# Mutating a minibinder against a DUF3293 domain-containing protein

The target was a DUF3293 domain-containing protein from Acetobacteraceae.

Target sequence: MTSPLVAAYRRSTYEAAGAAARIGRRSAAVDALLARLGVWEGGFVTAWNPYSRPMPRGWNDRMLARLRETARRLPLVEGKGGAKGWQERHLLVGGDPRRIAVLAHRFRQVAIVAVRRGQAARLVMLRPQCPSGNRSSDLNRL

Starting binder sequence: QIFFFLFEDSEEDFKEFLELLRDFLDDPDFGYSREDVEKFAKMFREQMKRNPEYKKYVDKDLLKRFKKLIKSQ

Predicted starting complex, target first:
Amino acid sequence: MTSPLVAAYRRSTYEAAGAAARIGRRSAAVDALLARLGVWEGGFVTAWNPYSRPMPRGWNDRMLARLRETARRLPLVEGKGGAKGWQERHLLVGGDPRRIAVLAHRFRQVAIVAVRRGQAARLVMLRPQCPSGNRSSDLNRL
Amino acid sequence: QIFFFLFEDSEEDFKEFLELLRDFLDDPDFGYSREDVEKFAKMFREQMKRNPEYKKYVDKDLLKRFKKLIKSQ
């Protein structure tokens, strides 16, 4: 069973420069955007609403500006992520998703959306999620 | 939407909120709108109503600074 947080991410669309990504789907437009940026991979990342808590718009935009400055030496494009009824400003940052995840964690984010040319977009969770059911010892084998 | 991610009222969640409140108050740019300040104040009041026992984690100086900001509207 998928956690509500993961389910919310899977319902969302991430967009930059007219290219849209959805988790689990390949996008030729995202592939082309990455190629135009001169990179093989990247990630959609935000600084809005740390810990997935709604924050005032002005505060969110200041945090995004700090993220943009921190990532200024990487290729980046303004973007957004969201679903019906809500949106968050994002950046599409070119480069190694592992480093983009570290950057996102510094801004108290709980996930990024990783992209690579020719591959489906992937959700990368940065914090443990509590499972809805109780599973205890299955991880002790194989 | 994002509300799904904030339904937990754990002690850890409250401490995370206090981090965000401090970051908000420490911002050297005082250009936050009245609406932004009021939204943050509402969030704080709701947390205090739901979890009054967490008041012990609220730094007295932090609370004083926040109250002063609200009054300066």

Every structure and every mutation's effect was computed, not measured.

## 1. Binder positions 28 and 32

Changing proline 28 to glutamine and tyrosine 32 to glutamate gave a mutant predicted to bind more strongly than the start, which had no reliable pose. Both positions lay in a loop. Glu32 rested on the target's Gly58, hydrogen-bonded to the Trp59 backbone and formed a salt bridge with Arg62, while Gln28 made no lasting contact. Charge pairing was a plausible explanation, though neither mutation was tested alone. This became the working design.

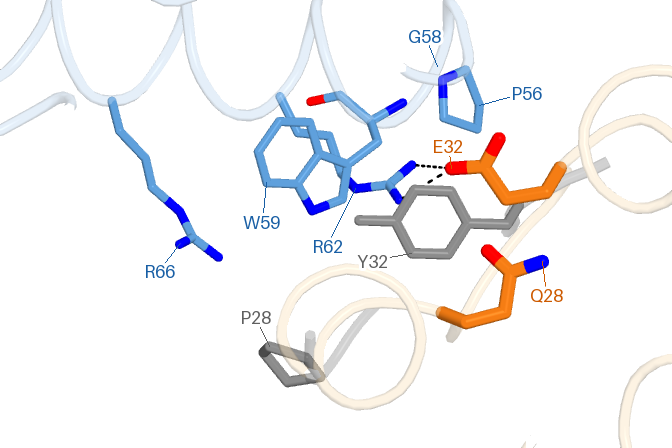
Tyrosine 32 to glutamate and proline 28 to glutamine near target Gly58, Trp59 and Arg62, with old side chains gray, new ones orange and target residues blue. The close-ups each come from a single predicted structure, whose polar contacts are dashed; the text counts only contacts that most of the models share.

## 2. Binder positions 8, 19 and 23

Mutating glutamate 8 to aspartate, glutamate 19 to phenylalanine and aspartate 23 to arginine seemed to hurt predicted binding badly, leaving no dependable pose. Glu8 had only grazed the target, but Glu19 and Asp23, in the first helix, had both paired with its Arg108. Removing these acids and bringing in a positive charge probably spoiled that pairing. The mutant was dropped.

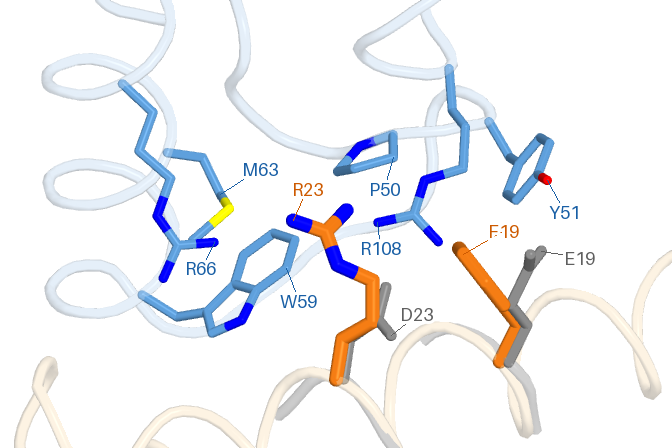
Aspartate 23 to arginine and glutamate 19 to phenylalanine, laid onto the earlier pose near target Tyr51, Trp59 and Arg108.

## 3. Binder positions 3 and 20

With phenylalanine 3 to leucine and leucine 20 to arginine, predicted binding deteriorated sharply, and the mutant was discarded. It could not be placed with confidence. Phe3 had touched several target residues, including Trp86, while Leu20 had nestled among Pro50, Tyr51, Arg53 and Met55. That largely greasy patch, already bordered by a positive charge, likely suited arginine poorly.

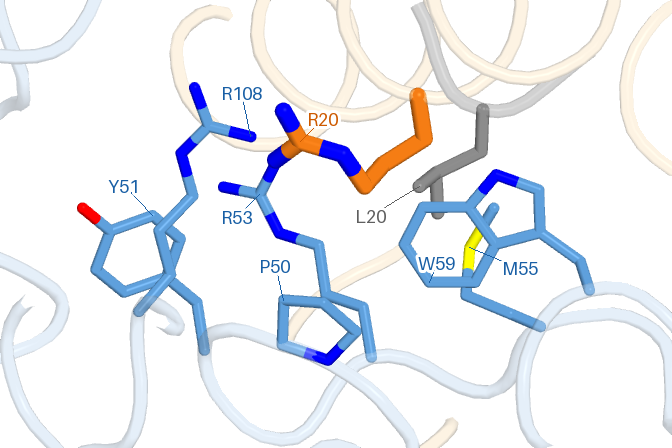
Leucine 20 to arginine near target Pro50, Tyr51, Arg53 and Met55.

## 4. Binder position 2

Our calculations indicated that isoleucine 2 to phenylalanine was roughly neutral toward complex formation. Both side chains lay against the target's Ala8 and Trp86, so the larger ring apparently added little. Binder Asp36 gained a hydrogen bond to the target's Arg57 backbone without evident benefit. Ile2 stayed.

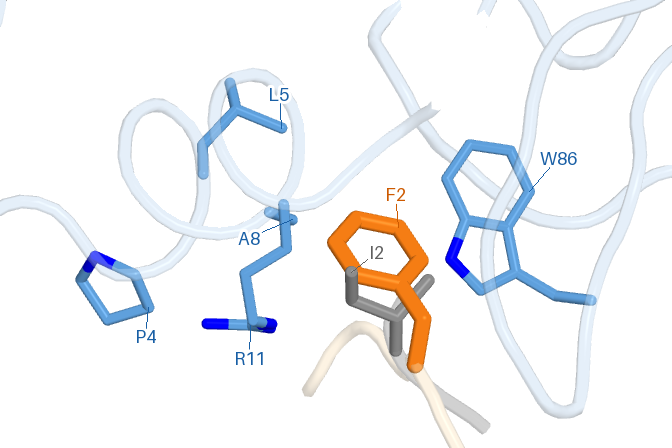
Isoleucine 2 to phenylalanine near target Ala8 and Trp86.

## 5. Binder position 3

The phenylalanine 3 to proline mutant was predicted to perform better than the working design and replaced it. Phe3 had touched the target's Asn49, Ser52, Pro54, Trp86 and Glu88, whereas proline kept only Trp86. However, the backbone of binder Gln1 now hydrogen-bonded to target Glu88, and binder Ile2 reached target Tyr9. Proline restricts backbone motion and may have settled the N-terminal tail into a better position.

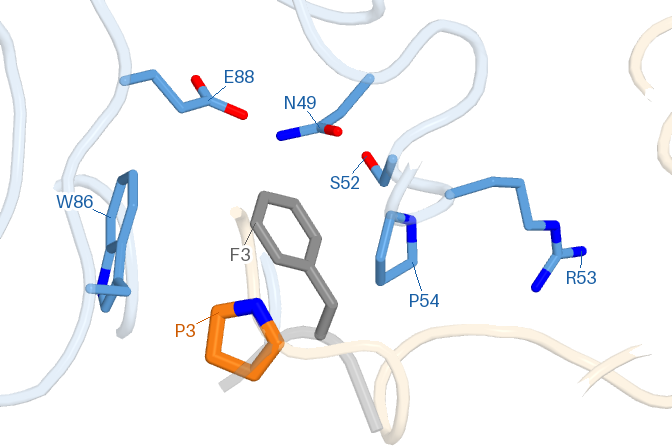
Phenylalanine 3 to proline near target Ser52, Pro54, Trp86 and Glu88.

## 6. Binder position 2

The isoleucine 2 to proline mutant seemed, in the model, to bind about as strongly as the working design. Proline kept isoleucine's contacts with the target's Tyr9 and Trp86 and added Ala8, while binder Gln1 gained hydrogen bonds to the target backbone at Trp48 and Asn49. These additions brought no clear advantage, and the mutation was set aside.

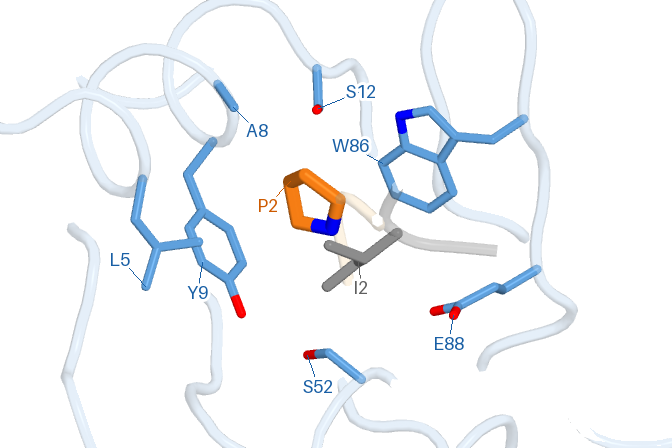
Isoleucine 2 to proline near target Ala8, Tyr9 and Trp86.

## 7. Binder position 30

Changing phenylalanine 30 to valine appeared to hurt predicted binding greatly, and Phe30 was retained. Neither side chain at this loop position touched the target consistently. Yet the pose shifted, binder Phe24 left the target's Pro56, and binder Glu32 lost its hold on target Gly58. The effect was presumably indirect, perhaps through the loop's shape in this particular sequence.

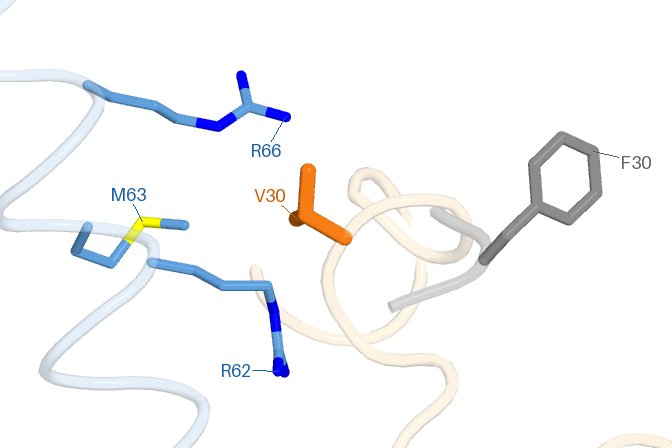
Phenylalanine 30 to valine near target Arg62, Met63 and Arg66, with the old binder laid onto the new pose.

## 8. Binder positions 7, 9, 24 and 28

For phenylalanine 7 to proline, aspartate 9 to threonine, phenylalanine 24 to tyrosine and glutamine 28 to proline, predicted binding deteriorated. Tyr24 lay on the target's Pro56 and Trp59 just as phenylalanine had, Thr9 only brushed its Arg53, and binder positions 7 and 28 still lacked steady contacts. The contacts did not explain the decline. The working design stood.

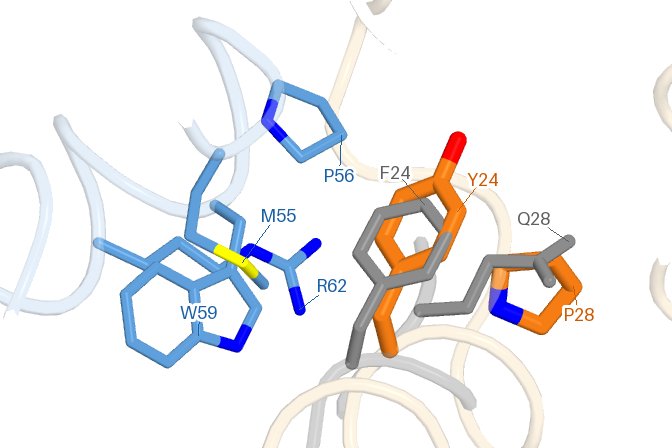
Phenylalanine 24 to tyrosine and glutamine 28 to proline near target Pro56, Trp59 and Arg62.

## 9. Binder positions 27 and 36

Our calculations indicated that aspartate 27 to leucine with aspartate 36 to asparagine strongly disfavored complex formation. No trustworthy pose remained. Asp27, in a loop, had formed salt bridges with the target's Arg62 and Arg66. Asp36, in the second helix, had touched target Pro56 and hydrogen-bonded to the Arg57 backbone. Losing negative charge opposite this arginine-rich helix was the likely cause, and both aspartates were kept.

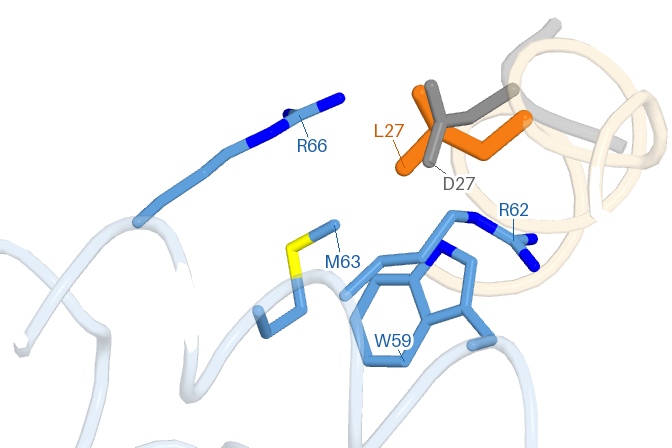
Aspartate 27 to leucine, laid onto the earlier pose near target Trp59, Arg62 and Arg66.

## 10. Binder positions 2, 8, 23 and 27

The mutant combining isoleucine 2 to valine, glutamate 8 to glutamine, aspartate 23 to tyrosine and aspartate 27 to serine was predicted to perform worse than the working design. Val2 packed much as isoleucine had, and position 8 stayed clear of the target. Tyr23 spread across the target's Pro50, Trp59, Met63, Phe107 and Arg108, and Ser27 hydrogen-bonded to Trp59. But both aspartates' salt bridges vanished, as did binder Glu19's to target Arg108. Broader packing apparently could not replace charge pairing, and nothing was carried forward.

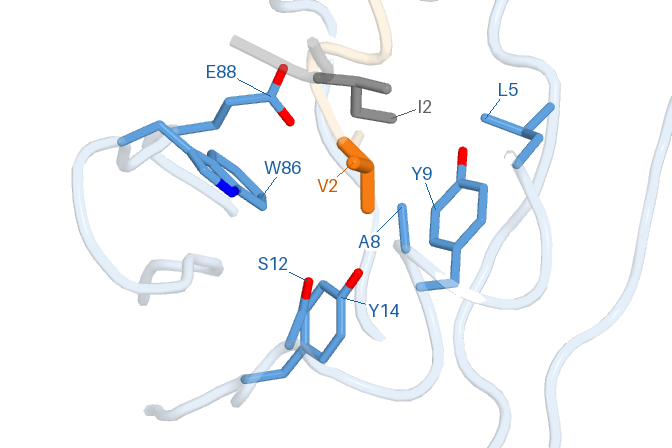
Isoleucine 2 to valine near target Ala8, Tyr9 and Trp86.

## 11. Binder positions 7 and 20

The mutant with phenylalanine 7 to tyrosine and leucine 20 to tyrosine was expected to bind far less strongly than the working design and was abandoned. It found no convincing pose. Phe7 had made no stable contact, so suspicion fell on position 20, where tyrosine may have been too bulky for the space among the target's Pro50, Tyr51, Arg53 and Met55.

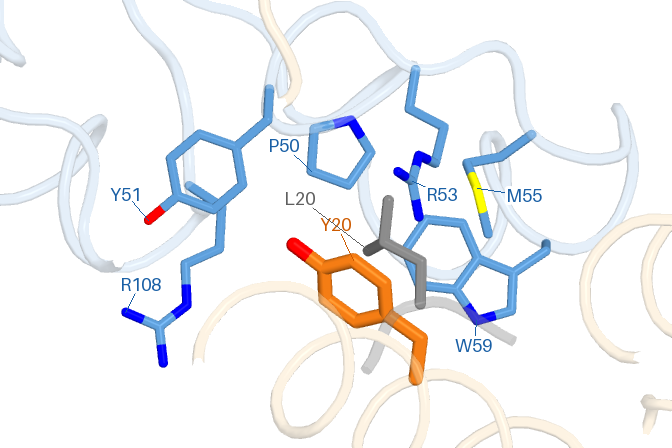
Leucine 20 to tyrosine near target Pro50, Tyr51, Arg53 and Met55.

## 12. Binder positions 2, 15, 16 and 43

Together, isoleucine 2 to proline, lysine 15 to leucine, glutamate 16 to arginine and methionine 43 to glutamine seemed to help predicted binding greatly. The pose shifted. In the first helix, Leu15 reached the target's Pro131, which lysine had not. Arg16 kept glutamate's contact with target Tyr51 but traded a salt bridge with Arg127 for packing on Pro131 and a hydrogen bond to the Gln129 backbone.

In the second helix, Met43 had simply leaned on target Pro54, whereas glutamine's amide hydrogen-bonded to that residue's backbone and to Arg53. Pro2 behaved as in mutant 6, where it was neutral alone, so the gain probably involved the other mutations. All four entered the working design.

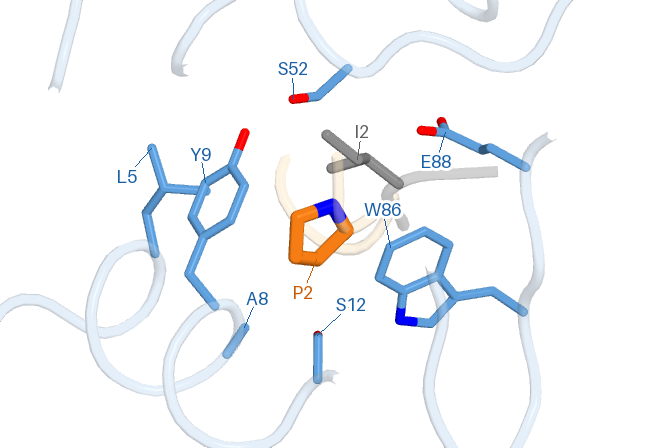
Isoleucine 2 to proline near target Ala8, Tyr9 and Trp86.

## 13. Binder positions 2, 20 and 43

With proline 2 to glutamine, leucine 20 to valine and glutamine 43 to tryptophan, predicted binding declined. In a shifted pose, Gln2 lost proline's packing on the target's Ala8, Tyr9 and Trp86, and binder Gln1 lost its bonds to the Trp48 and Asn49 backbone. Val20 exchanged target Arg53 for Trp59, and Trp43 touched Arg53 and Pro54 without glutamine's hydrogen bonds. Any of these losses could have mattered. The mutant was not kept.

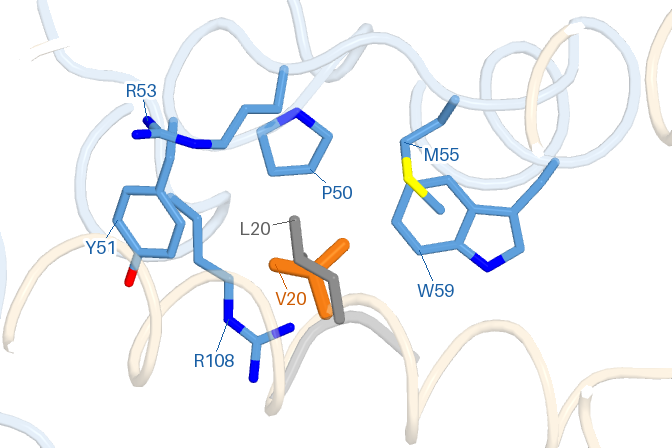
Leucine 20 to valine near target Pro50, Tyr51, Arg53, Met55 and Trp59.

## 14. Binder position 36

Our calculations indicated that aspartate 36 to isoleucine strongly disfavored complex formation. Isoleucine kept contact with the target's Pro56 and added Trp59, but could not reproduce aspartate's salt bridge with Arg57. The pose moved, and binder Arg16 lost target Gln129 and Pro131. This single mutation suggested that the acid helped hold the binder's orientation. Asp36 stayed.

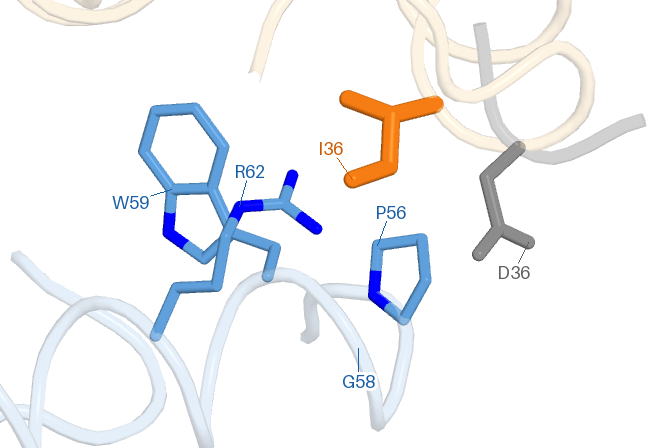
Aspartate 36 to isoleucine near target Pro56, Gly58 and Trp59, with the old binder laid onto the new pose.

## 15. Binder positions 1 and 40

The mutant with glutamine 1 to tyrosine and phenylalanine 40 to leucine was predicted to perform on par with the working design and was not adopted. Tyr1 still touched the target's Tyr9, Val110 and Glu88 but gave up glutamine's hydrogen bonds to Trp48, Asn49 and Gln109. Leu40 kept target Pro56 and lost Met55. New contacts elsewhere, including binder Leu6 on target Leu5 and binder Phe7 on target Arg53, may have compensated.

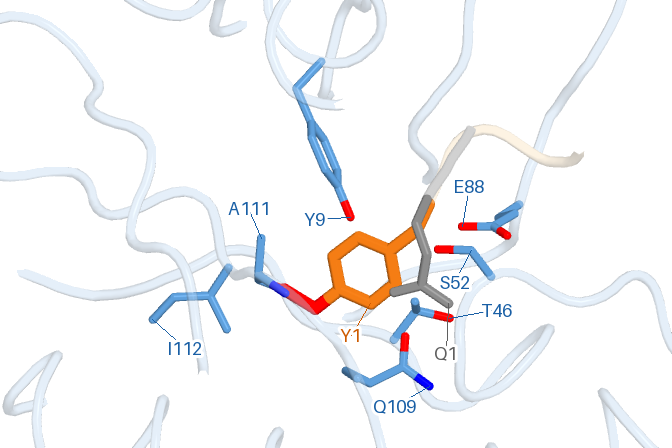
Glutamine 1 to tyrosine near target Tyr9, Ser52, Glu88 and Gln109.

## 16. Binder positions 1, 2, 16 and 26

The mutant carrying glutamine 1 to threonine, proline 2 to isoleucine, arginine 16 to tryptophan and aspartate 26 to leucine seemed, in the model, to bind far less strongly than the working design. Thr1 remained well hydrogen-bonded, Ile2 kept proline's packing partners, and position 26 still made no steady contact. Trp16 retained the target's Tyr51 but lost Gln129 and Pro131, and the pose shifted. Position 16 was a plausible but unisolated cause. The working design was unchanged.

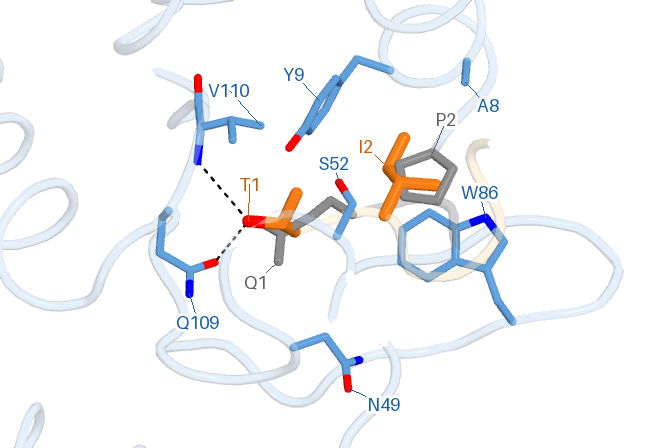
Glutamine 1 to threonine and proline 2 to isoleucine near target Tyr9, Trp86, Gln109 and Val110, with the old binder laid onto the new pose.

## 17. Binder positions 17, 30 and 55

Changing phenylalanine 17 to leucine, phenylalanine 30 to valine and lysine 55 to alanine seemed to help predicted binding, and all three were kept. Leu17 rested on the target's Arg53 as phenylalanine had. Neither binder position 30 nor position 55, in the third helix, touched the target steadily. Binder Asp36 regained its hydrogen bond to the target's Arg57 backbone, but contacts explained little. Val30 had been very costly in mutant 7, so its effect apparently depended on the surrounding sequence.

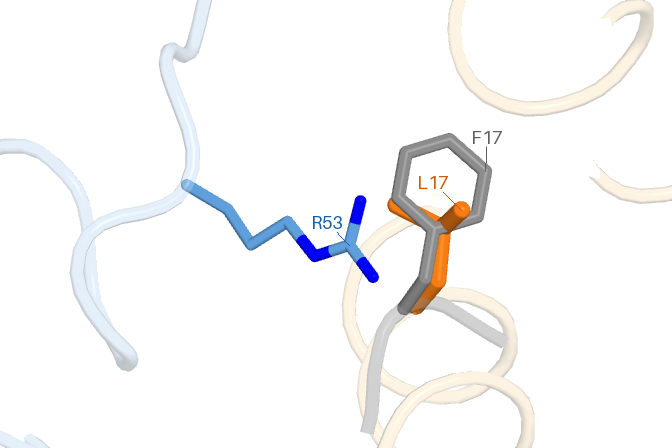
Phenylalanine 17 to leucine beside target Arg53.

## The resulting design

Mutant 17 was the best overall, combining its own mutations with those of mutants 1, 5 and 12. Its interface was modelled with confidence, and it was predicted to bind far better than the start.

Final binder sequence: QPPFFLFEDSEEDFLRLLELLRDFLDDQDVGESREDVEKFAKQFREQMKRNPEYAKYVDKDLLKRFKKLIKSQ

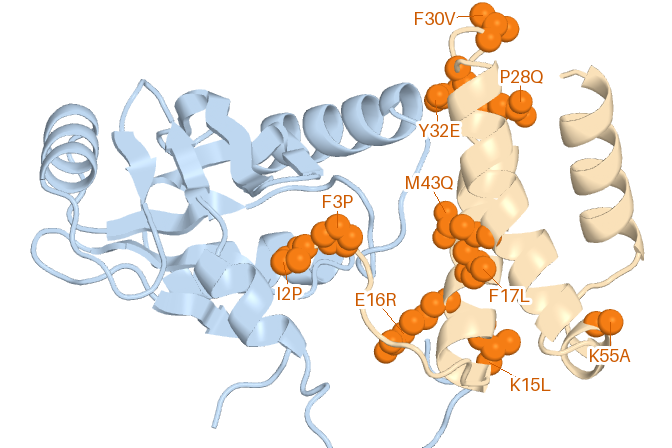
The whole final complex, with the target pale blue, the binder pale orange and side chains that differ from the start as orange spheres.

## What the predictions favored

The predictions favored acidic side chains facing the target's arginines: binder Glu19 and Asp23 at Arg108, Asp27 at Arg62 and Arg66, Asp29 and Glu32 at Arg62, and Asp36 near Arg57. Every mutant that removed the acid from position 19, 23, 27 or 36 fared worse, although only position 36 was tested alone.

Against the target's loop from Pro50 to Pro56, they favored nonpolar residues at binder positions 17, 20, 24 and 40, with a hydrogen-bonding glutamine at 43. Leucine appeared to suit position 20, since mutants with charged, bulkier or smaller replacements all declined, each alongside other mutations. Leu15 and Arg16 arrived with a large gain and finally lay on target Leu139 and Tyr51, respectively.

At the binder's N-terminus, they favored proline at 3 against target Trp86 and accepted several nonpolar residues at 2. Gln1 hydrogen-bonded to the target, though a tyrosine mutant was tolerated. The main things to avoid were trading salt bridges for greasy bulk, crowding position 20, and assuming that a residue without target contacts was free to change.